The starting design was an 83-residue minibinder, modelled against a 3-hydroxyacyl-ACP dehydratase from Arcobacteraceae.

Target sequence, possibly one domain of the protein: MEGLYHILDSKVSESLIEYEIQLTDEKHPIFQAHFPNNHLLPGFLHIDIASKLLDKELSKITKAKFLQAILPLDKILFIIEKKEQNYKIITKKDNKKCSEFIFVTR

Starting binder sequence: DKKGVELFLFLFFGAKSPESVDLSNAPLLKNRKRPVLITARVDGSDEFVIFIVKDNKLYLEESNLKPVEFSDYTIDFDLDAEQ

In silico complex, binder last:
């Protein structure tokens, strides 16, 4: 997980949190493991990255959908809407949704 | 159906089979003290798959999936659920 991405920009308000991140190249162990000839970010890692960006303990994930893969070198926008302990998260590449889910904190 | 489960394993877990899932790359799921159920349902269908994570391993618990697009799945899991 170390060195998988770095943050390009952030905007944090009371109810809306945005992070733009840059994925590293395909040489990273995560991309080499998934897979040598078809590098992609496994769906569960969208959630893990969100957990780290929020720095919150996860209780549950609901209504998770995965619409397109996140690839090496992609720039991904995490749009996070806070509603009490529920965070609605949408990830986008080039203004197209990659995934969405509800992150419920402890 | 085997093909549906294989697609899910590939795209969500980055694996070819339940036993080949490397949970060291899944910080939210590794080293859990109690079992975690991961459920996926196909929108507008009674098709589903249930995995269980316990003892740092992933098991296929139940499935009736047919080959469908991965985008048709809705996935849920609760780290704090009893059982």
């Amino acid at each position: 997980m170390e060195g998988l991405y770095h943050i390009l920009d952030s905007k944090v308000s009371e109810s809306l949190i945005e992070y733009e991140i840059q994925l590293t190249d395909e040489k990273h162990p995560i991309f080499q493991a998934h897979f040598p000839n078809n590098h992609l970010l496994p769906g569960f890692l969208h959630i893990d990255i969100a957990s780290k960006l929020l720095d919150k303990e996860l209780s549950k994930i609901t209504k998770a959908k995965f619409l397109q893969a996140i690839l090496p070198l992609d720039k991904i926008l995490f749009i996070i809407e806070k509603k009490e302990q529920n965070y609605k998260i949408i990830t986008k590449k080039d203004n197209k949704k990659c995934s969405e889910f509800i992150f419920v904190t402890r | 159906d085997k093909k549906g489960v294989e697609l899910f394993l590939f795209l969500f877990f980055g694996a070819k089979s339940p036993e080949s899932v490397d949970l060291s790359n899944a910080p939210l799921l590794k080293n859990r003290k109690r079992p975690v159920l991961i459920t996926a349902r196909v929108d507008g269908s009674d098709e589903f798959v249930i995995f269980i994570v316990k003892d740092n391993k992933l098991y296929l618990e139940e499935s009736n999936l047919k080959p469908v697009e991965f985008s048709d799945y809705t996935i849920d899991f609760d780290l704090d659920a009893e059982q």

The binder's first helix set Phe12 against target Gly43, Phe44, Ile47 and Phe66, while a loop carrying binder Ala26 and Leu28 lay along the target helix containing Phe44. The binder's fourth strand and the adjoining loops followed the target from Ser59 to Leu67, forming backbone hydrogen bonds along the way. All structures and outcomes here were computed by a structure prediction model, and real binding may differ. Every mutation was made in the binder, on the best design so far, and judged against that design.

## Mutant 1: p.Ala15Met

The predicted effect of p.Ala15Met was neutral, and the starting design was kept. Alanine at this loop position only grazed target Phe35, and methionine did the same. The longer nonpolar side chain apparently found little more surface to cover.

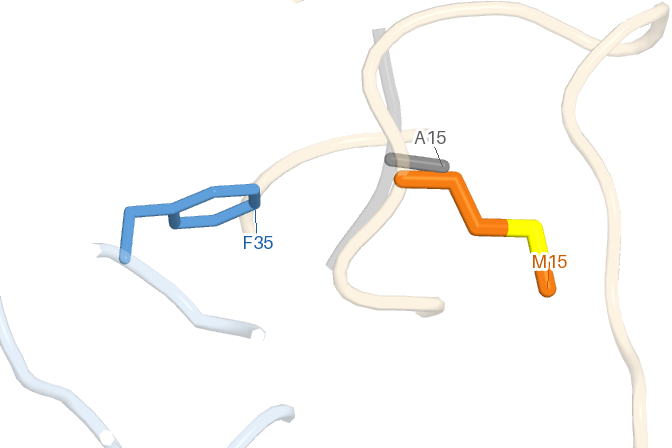
The p.Ala15Met site beside target Phe35, with the old side chain in gray, the new one in orange and the target in blue. Each close-up shows one of several predicted models, with close polar atoms joined by dashes; the text counts only contacts that most of the models share.

## Mutant 2: p.Gly14Val and p.Tyr73Trp

The calculation strongly disfavored p.Gly14Val with p.Tyr73Trp. Binder Gly14, in a loop, had made a backbone hydrogen bond to target His34, and binder Tyr73, in the fourth strand, another to target Lys65. The mutant could not be placed reliably, so its contacts were unknown. Valine may have restricted a backbone that needed glycine's freedom, but the bulkier tryptophan could also have been responsible.

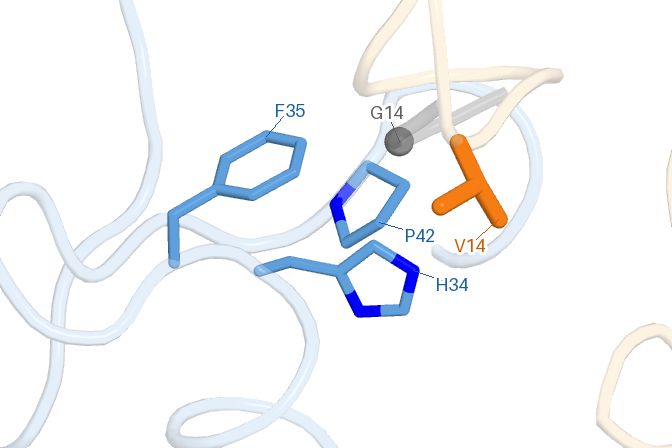
The p.Gly14Val site, laid onto the earlier pose, with target His34, Phe35 and Pro42.

## Mutant 3: p.Phe12Trp and p.Phe13Asp

With p.Phe12Trp and p.Phe13Asp in the first helix, the design was far less likely to bind, by the model. Binder Phe12 had combined nonpolar packing with backbone hydrogen bonds to target Gly43 and Phe44, while binder Phe13 had brushed target His34, Pro42 and Phe44. No dependable arrangement emerged for the mutant. A larger ring, a charge near nonpolar surface, or both may have interfered.

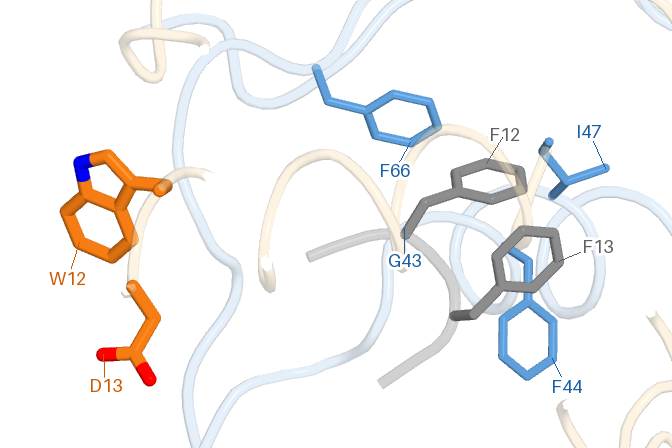
The p.Phe12Trp and p.Phe13Asp sites, laid onto the earlier pose, with target Gly43, Phe44, Ile47 and Phe66.

## Mutant 4: p.Phe77Ile

The mutation p.Phe77Ile was strongly favored by the calculation and was carried forward. This fourth-strand position kept its packing and backbone hydrogen bond with target Ile61, but exchanged contact with target Ile47 for Phe44. Isoleucine branches close to the backbone and suits strands, so it may have fitted this nonpolar patch more comfortably than a ring. The gain came although binder Pro27, Leu28 and Asp80 each lost some packing.

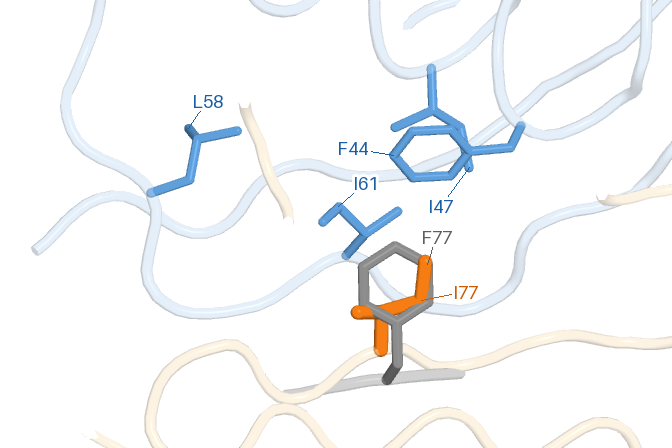
The p.Phe77Ile site among target Phe44, Ile47, Leu58 and Ile61.

## Mutant 5: p.Phe12Tyr and p.Asp80His

Combining p.Phe12Tyr with p.Asp80His had a large negative predicted effect. Tyrosine retained only the backbone bond to target Phe44 and the packing against target Phe66, suggesting that its hydroxyl was poorly accommodated. In the binder's terminal loop, histidine gave up the salt bridge from Asp80 to target Arg106. Either loss could have mattered.

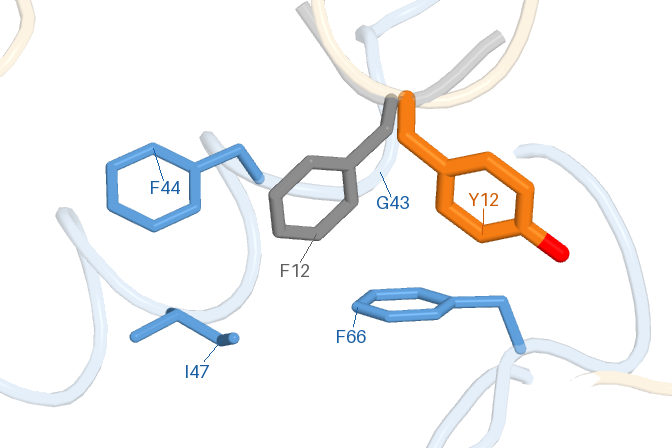
The p.Phe12Tyr site with target Gly43, Phe44, Ile47 and Phe66.

## Mutant 6: p.Ala15Tyr and p.Ile77Val

The model rated the design with p.Ala15Tyr and p.Ile77Val much less likely to bind. The tyrosine gained contact with target His34. Valine, one carbon smaller than isoleucine, held on to target Ile61 but no longer reached target Phe44. That shortfall was a plausible cause, although the two mutations were not separated.

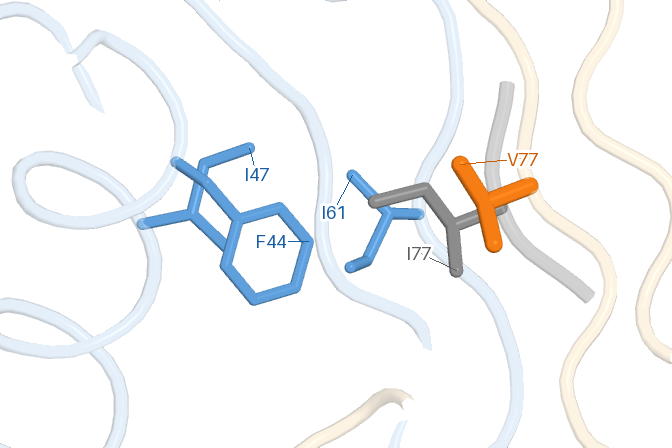
The p.Ile77Val site with target Phe44, Ile47 and Ile61.

## Mutant 7: p.Ala26Leu and p.Tyr73Asp

Together, p.Ala26Leu and p.Tyr73Asp were heavily disfavored by the calculation. Leucine extended the loop's contact from target Phe44 to Leu45 as well. Aspartate, however, lost the backbone hydrogen bond to target Lys65, and binder Ser71 and Thr74 also lost their hold on that lysine. Aspartate is a poor strand former and may have loosened this segment despite its complementary charge.

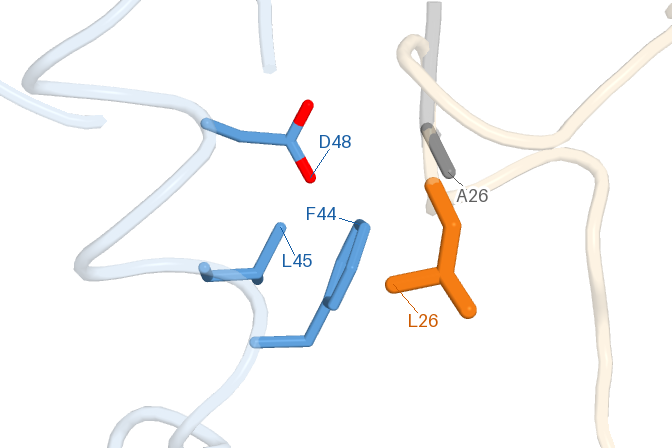
The p.Ala26Leu site beside target Phe44, Leu45 and Asp48.

## Mutant 8: p.Leu79Tyr

For p.Leu79Tyr, just beyond the fourth strand, the predicted effect was negative. Tyrosine preserved leucine's contacts with target Leu58, Ser59 and Ile61, including the backbone bond to Ser59, and also reached target Lys60. Binder Pro27 and Leu28 gained packing too, so the contacts did not explain the decline.

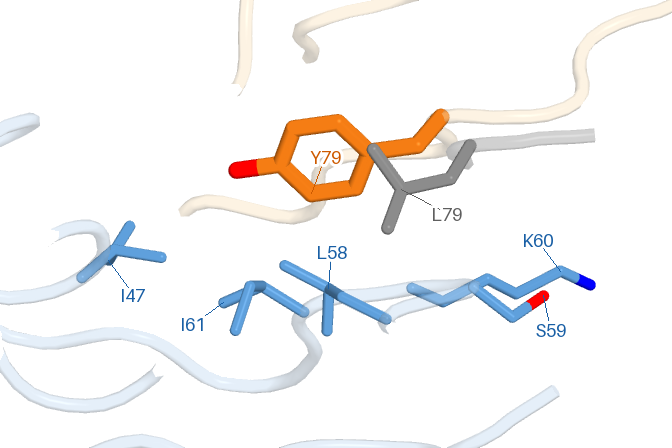
The p.Leu79Tyr site with target Ile47, Leu58, Ser59, Lys60 and Ile61.

## Mutant 9: p.Ala26Phe and p.Val36Thr

The pair p.Ala26Phe and p.Val36Thr made binding more likely, by the model, and this mutant became the best design so far. Where alanine had met only target Phe44, phenylalanine covered Pro42, Phe44 and Leu45. Binder position 36, in the first strand, had no lasting target contact before or after. Broader nonpolar coverage was the more obvious explanation, but a contribution from threonine through the binder's fold could not be excluded.

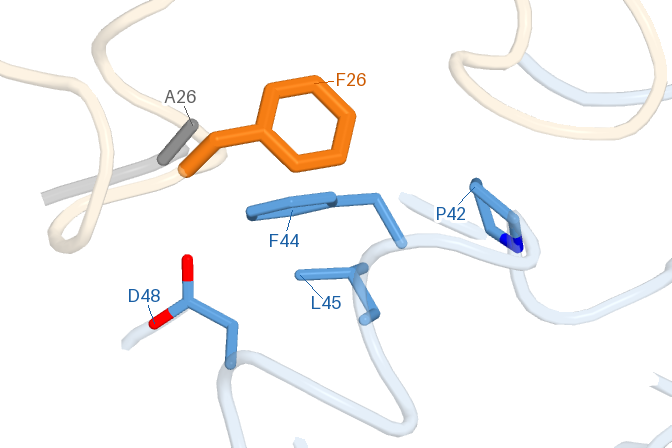
The p.Ala26Phe site with target Pro42, Phe44, Leu45 and Asp48.

## Mutant 10: p.Leu7Glu and p.Phe10Tyr

A strongly negative predicted effect followed from p.Leu7Glu and p.Phe10Tyr, both in the first helix. Tyrosine stayed against target Phe35 and formed a hydrogen bond to target Asn38, but lost phenylalanine's packing and backbone bond with target His34. Neither residue at binder position 7 engaged the target steadily. The exchange of contacts may have been unfavorable, or glutamate may have disturbed the binder's own packing.

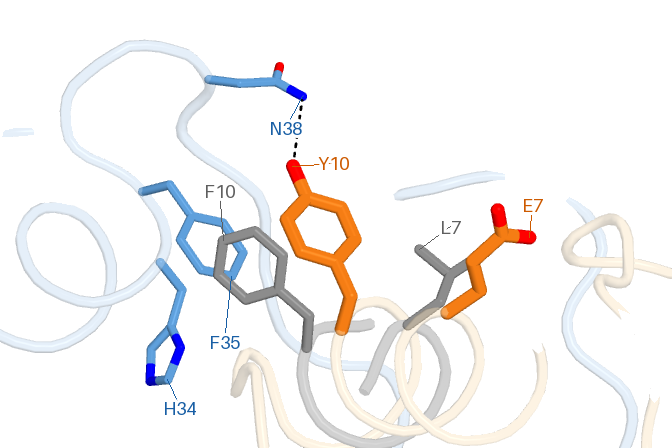
The p.Phe10Tyr and p.Leu7Glu sites with target His34, Phe35 and Asn38.

## Mutant 11: p.Phe12Ile and p.Gly14Leu

The calculation sharply disfavored p.Phe12Ile with p.Gly14Leu. The binder shifted, and neither new side chain stayed in touch with the target. The backbone bonds from binder positions 11 and 12 to the Gly43 and Phe44 end of the target helix disappeared. Losing the aromatic ring or adding bulk at the glycine could have unseated the binder's helix.

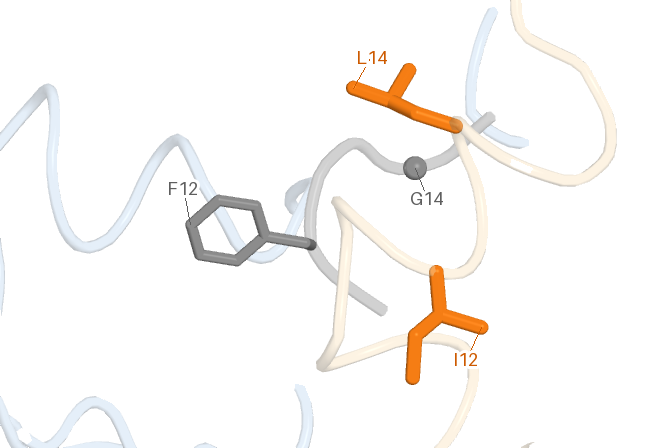
The p.Phe12Ile and p.Gly14Leu sites, with the old binder laid onto the new pose.

## Mutant 12: p.Leu79Tyr

Made again on the design that now carried Phe26 and Thr36, p.Leu79Tyr left binding far less likely, by the model. Tyrosine once more added contact with target Lys60, but binder Asp78 lost its own contact there, and binder Phe12 lost its backbone bond to target Gly43. The ring may have been accommodated at the expense of the fit elsewhere, though such losses had not accompanied its earlier decline.

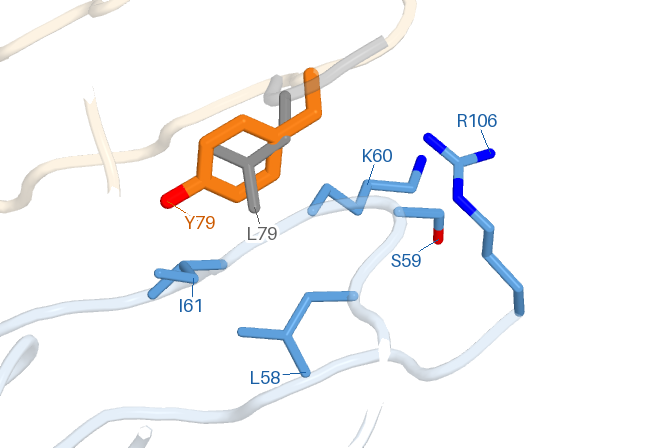
The p.Leu79Tyr site with target Leu58, Ser59, Lys60, Ile61 and Arg106.

## Mutant 13: p.Phe12Tyr and p.Thr74Ser

The predicted effect of p.Phe12Tyr with p.Thr74Ser was large and negative. As in mutant 5, tyrosine lost its backbone bond to target Gly43 and its packing against Gly43 and Phe44. Serine, lacking threonine's methyl group, only skimmed target Lys63 and Lys65. The recurring pattern cast suspicion on tyrosine, although it was never tested alone.

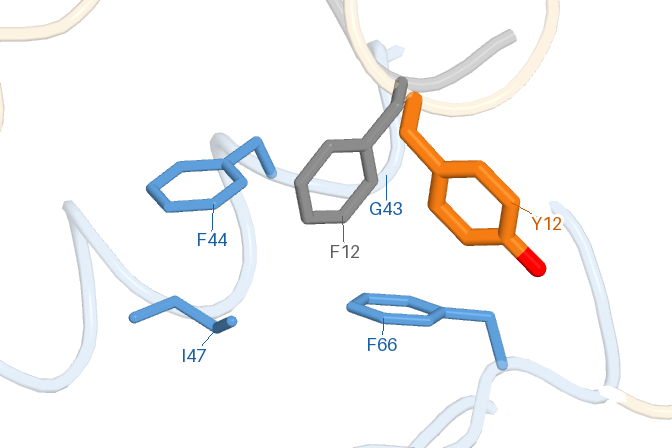
The p.Phe12Tyr site among target Gly43, Phe44, Ile47 and Phe66.

## Mutant 14: p.Leu29Glu

On its own, p.Leu29Glu was strongly disfavored by the calculation. This loop leucine had rested against target Phe44, whereas glutamate found no stable partner. Binder Tyr73 and Thr74 also lost contacts with target Lys65. A carboxylate is costly to remove from water, which probably made it a poor cover for the aromatic ring.

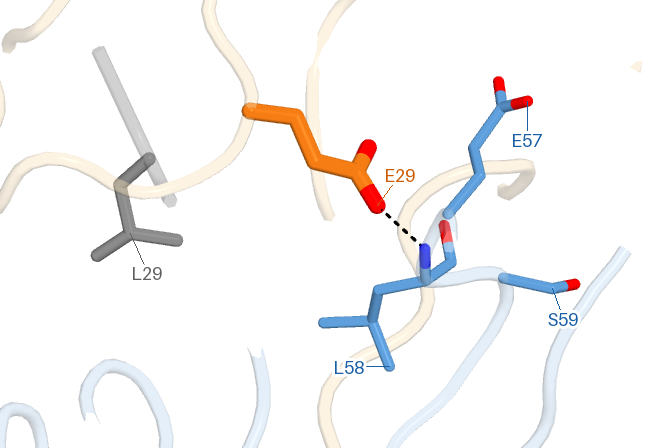
The p.Leu29Glu site, with the old binder laid onto the new pose, near target Glu57, Leu58 and Ser59.

## Mutant 15: p.Leu28Arg

By the model, p.Leu28Arg made the design much less likely to bind. Leucine had lain against target Phe44 and Ser51, with a backbone hydrogen bond to target Asp48. Arginine offered only a hydrogen bond to Ser51, and binder Leu29 also came away from target Phe44. The polar contact seemingly could not repay the loop's lost nonpolar packing.

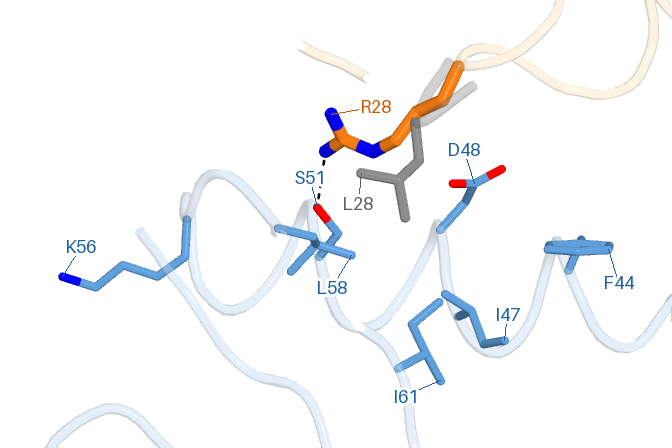
The p.Leu28Arg site with target residues including Phe44, Ile47, Asp48 and Ser51.

## Mutant 16: p.Leu11Asp and p.Glu69Lys

The predicted effect of p.Leu11Asp with p.Glu69Lys was positive, and both were carried forward. Aspartate in the first helix kept leucine's backbone bond to target Gly43, while binder loop position 69 remained without a persistent target contact. Binder Phe26 lost contact with target Pro42. These contacts did not account for the gain, and neither mutation could be credited alone.

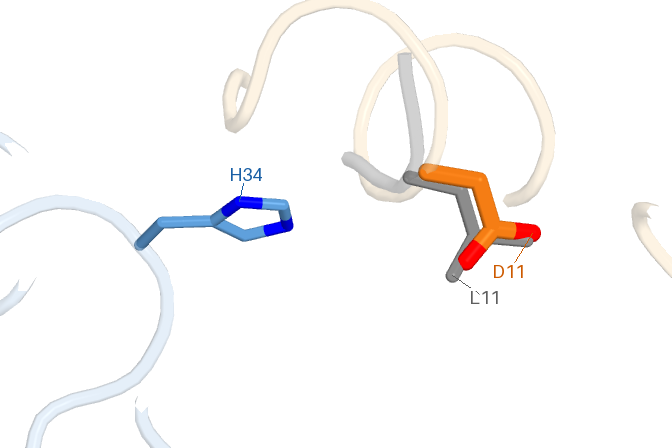
The p.Leu11Asp site near target His34.

## Mutant 17: p.Pro27Arg and p.Ile75Phe

The calculation disfavored p.Pro27Arg with p.Ile75Phe. Proline had scarcely met target Asp48, whereas arginine formed hydrogen bonds with target Asp48 and Ser51 and lay against Lys52. Phenylalanine kept the strand's backbone bonds and its contact with target Phe66, adding Ile47 and Ala64. The richer contacts did not explain the result; losing proline's rigidity or crowding the strand may have outweighed them.

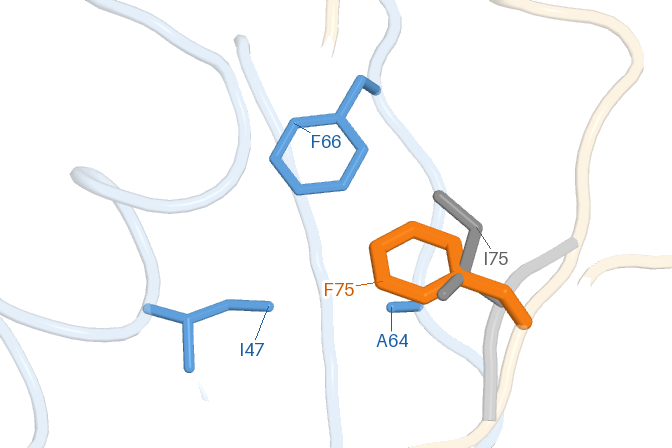
The p.Ile75Phe site with target Ile47, Ala64 and Phe66.

## Mutant 18: p.Phe12Trp

Made alone, p.Phe12Trp left the design less likely to bind, by the model. Tryptophan reproduced phenylalanine's backbone bonds and its packing against target Gly43, Phe44, Ile47 and Phe66. No lost contact explained the decline, though the larger ring may have fitted less comfortably.

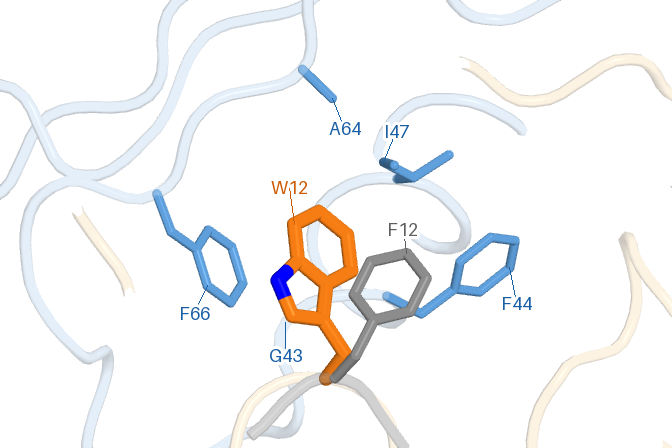
The p.Phe12Trp site with target Gly43, Phe44, Ile47, Ala64 and Phe66.

## The resulting design

The best design overall was mutant 16, which the calculation strongly favored over the start. It carried p.Leu11Asp, p.Ala26Phe, p.Val36Thr, p.Glu69Lys and p.Phe77Ile, and its interface was predicted with confidence.

Final binder sequence: DKKGVELFLFDFFGAKSPESVDLSNFPLLKNRKRPTLITARVDGSDEFVIFIVKDNKLYLEESNLKPVKFSDYTIDIDLDAEQ

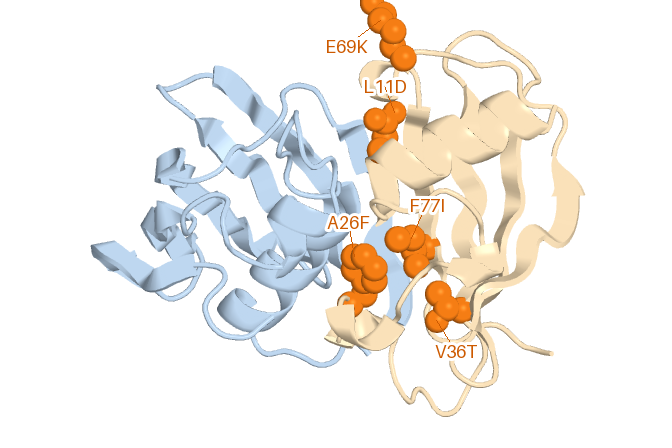
The whole final complex, with the target in pale blue, the binder in pale orange and the side chains that differ from the start as orange spheres.

The predictions favored a binder that surrounded target Phe44 with nonpolar side chains of suitable shape. Phenylalanine was preferred at binder position 12, where the backbone also bonded to target Gly43 and Phe44. Leucine was preferred to the charged replacements tried at binder positions 28 and 29, and isoleucine to phenylalanine at 77. Binder Phe26 joined this cluster, although it was favored only as part of a pair, as were Thr36, Asp11 and Lys69.

The rest of the modelled interface relied on binder Phe10 beside target His34 and Phe35, and on backbone bonds along target Ser59 to Lys65. The favored design kept Tyr73, Thr74, Ile75 and Leu79 in that stretch, with salt bridges from binder Asp43 and Asp80 to target Lys65 and Arg106, respectively.

The predictions argued against arginine at binder position 28, glutamate at 29, tryptophan at 12 and tyrosine at 79. Less certainly, because the mutations came in pairs, they argued against tyrosine or isoleucine at 12, bulk in place of Gly14 and valine at 77. Additional contacts were not enough in themselves: the model favored well-fitted nonpolar side chains that left the backbone hydrogen bonds intact.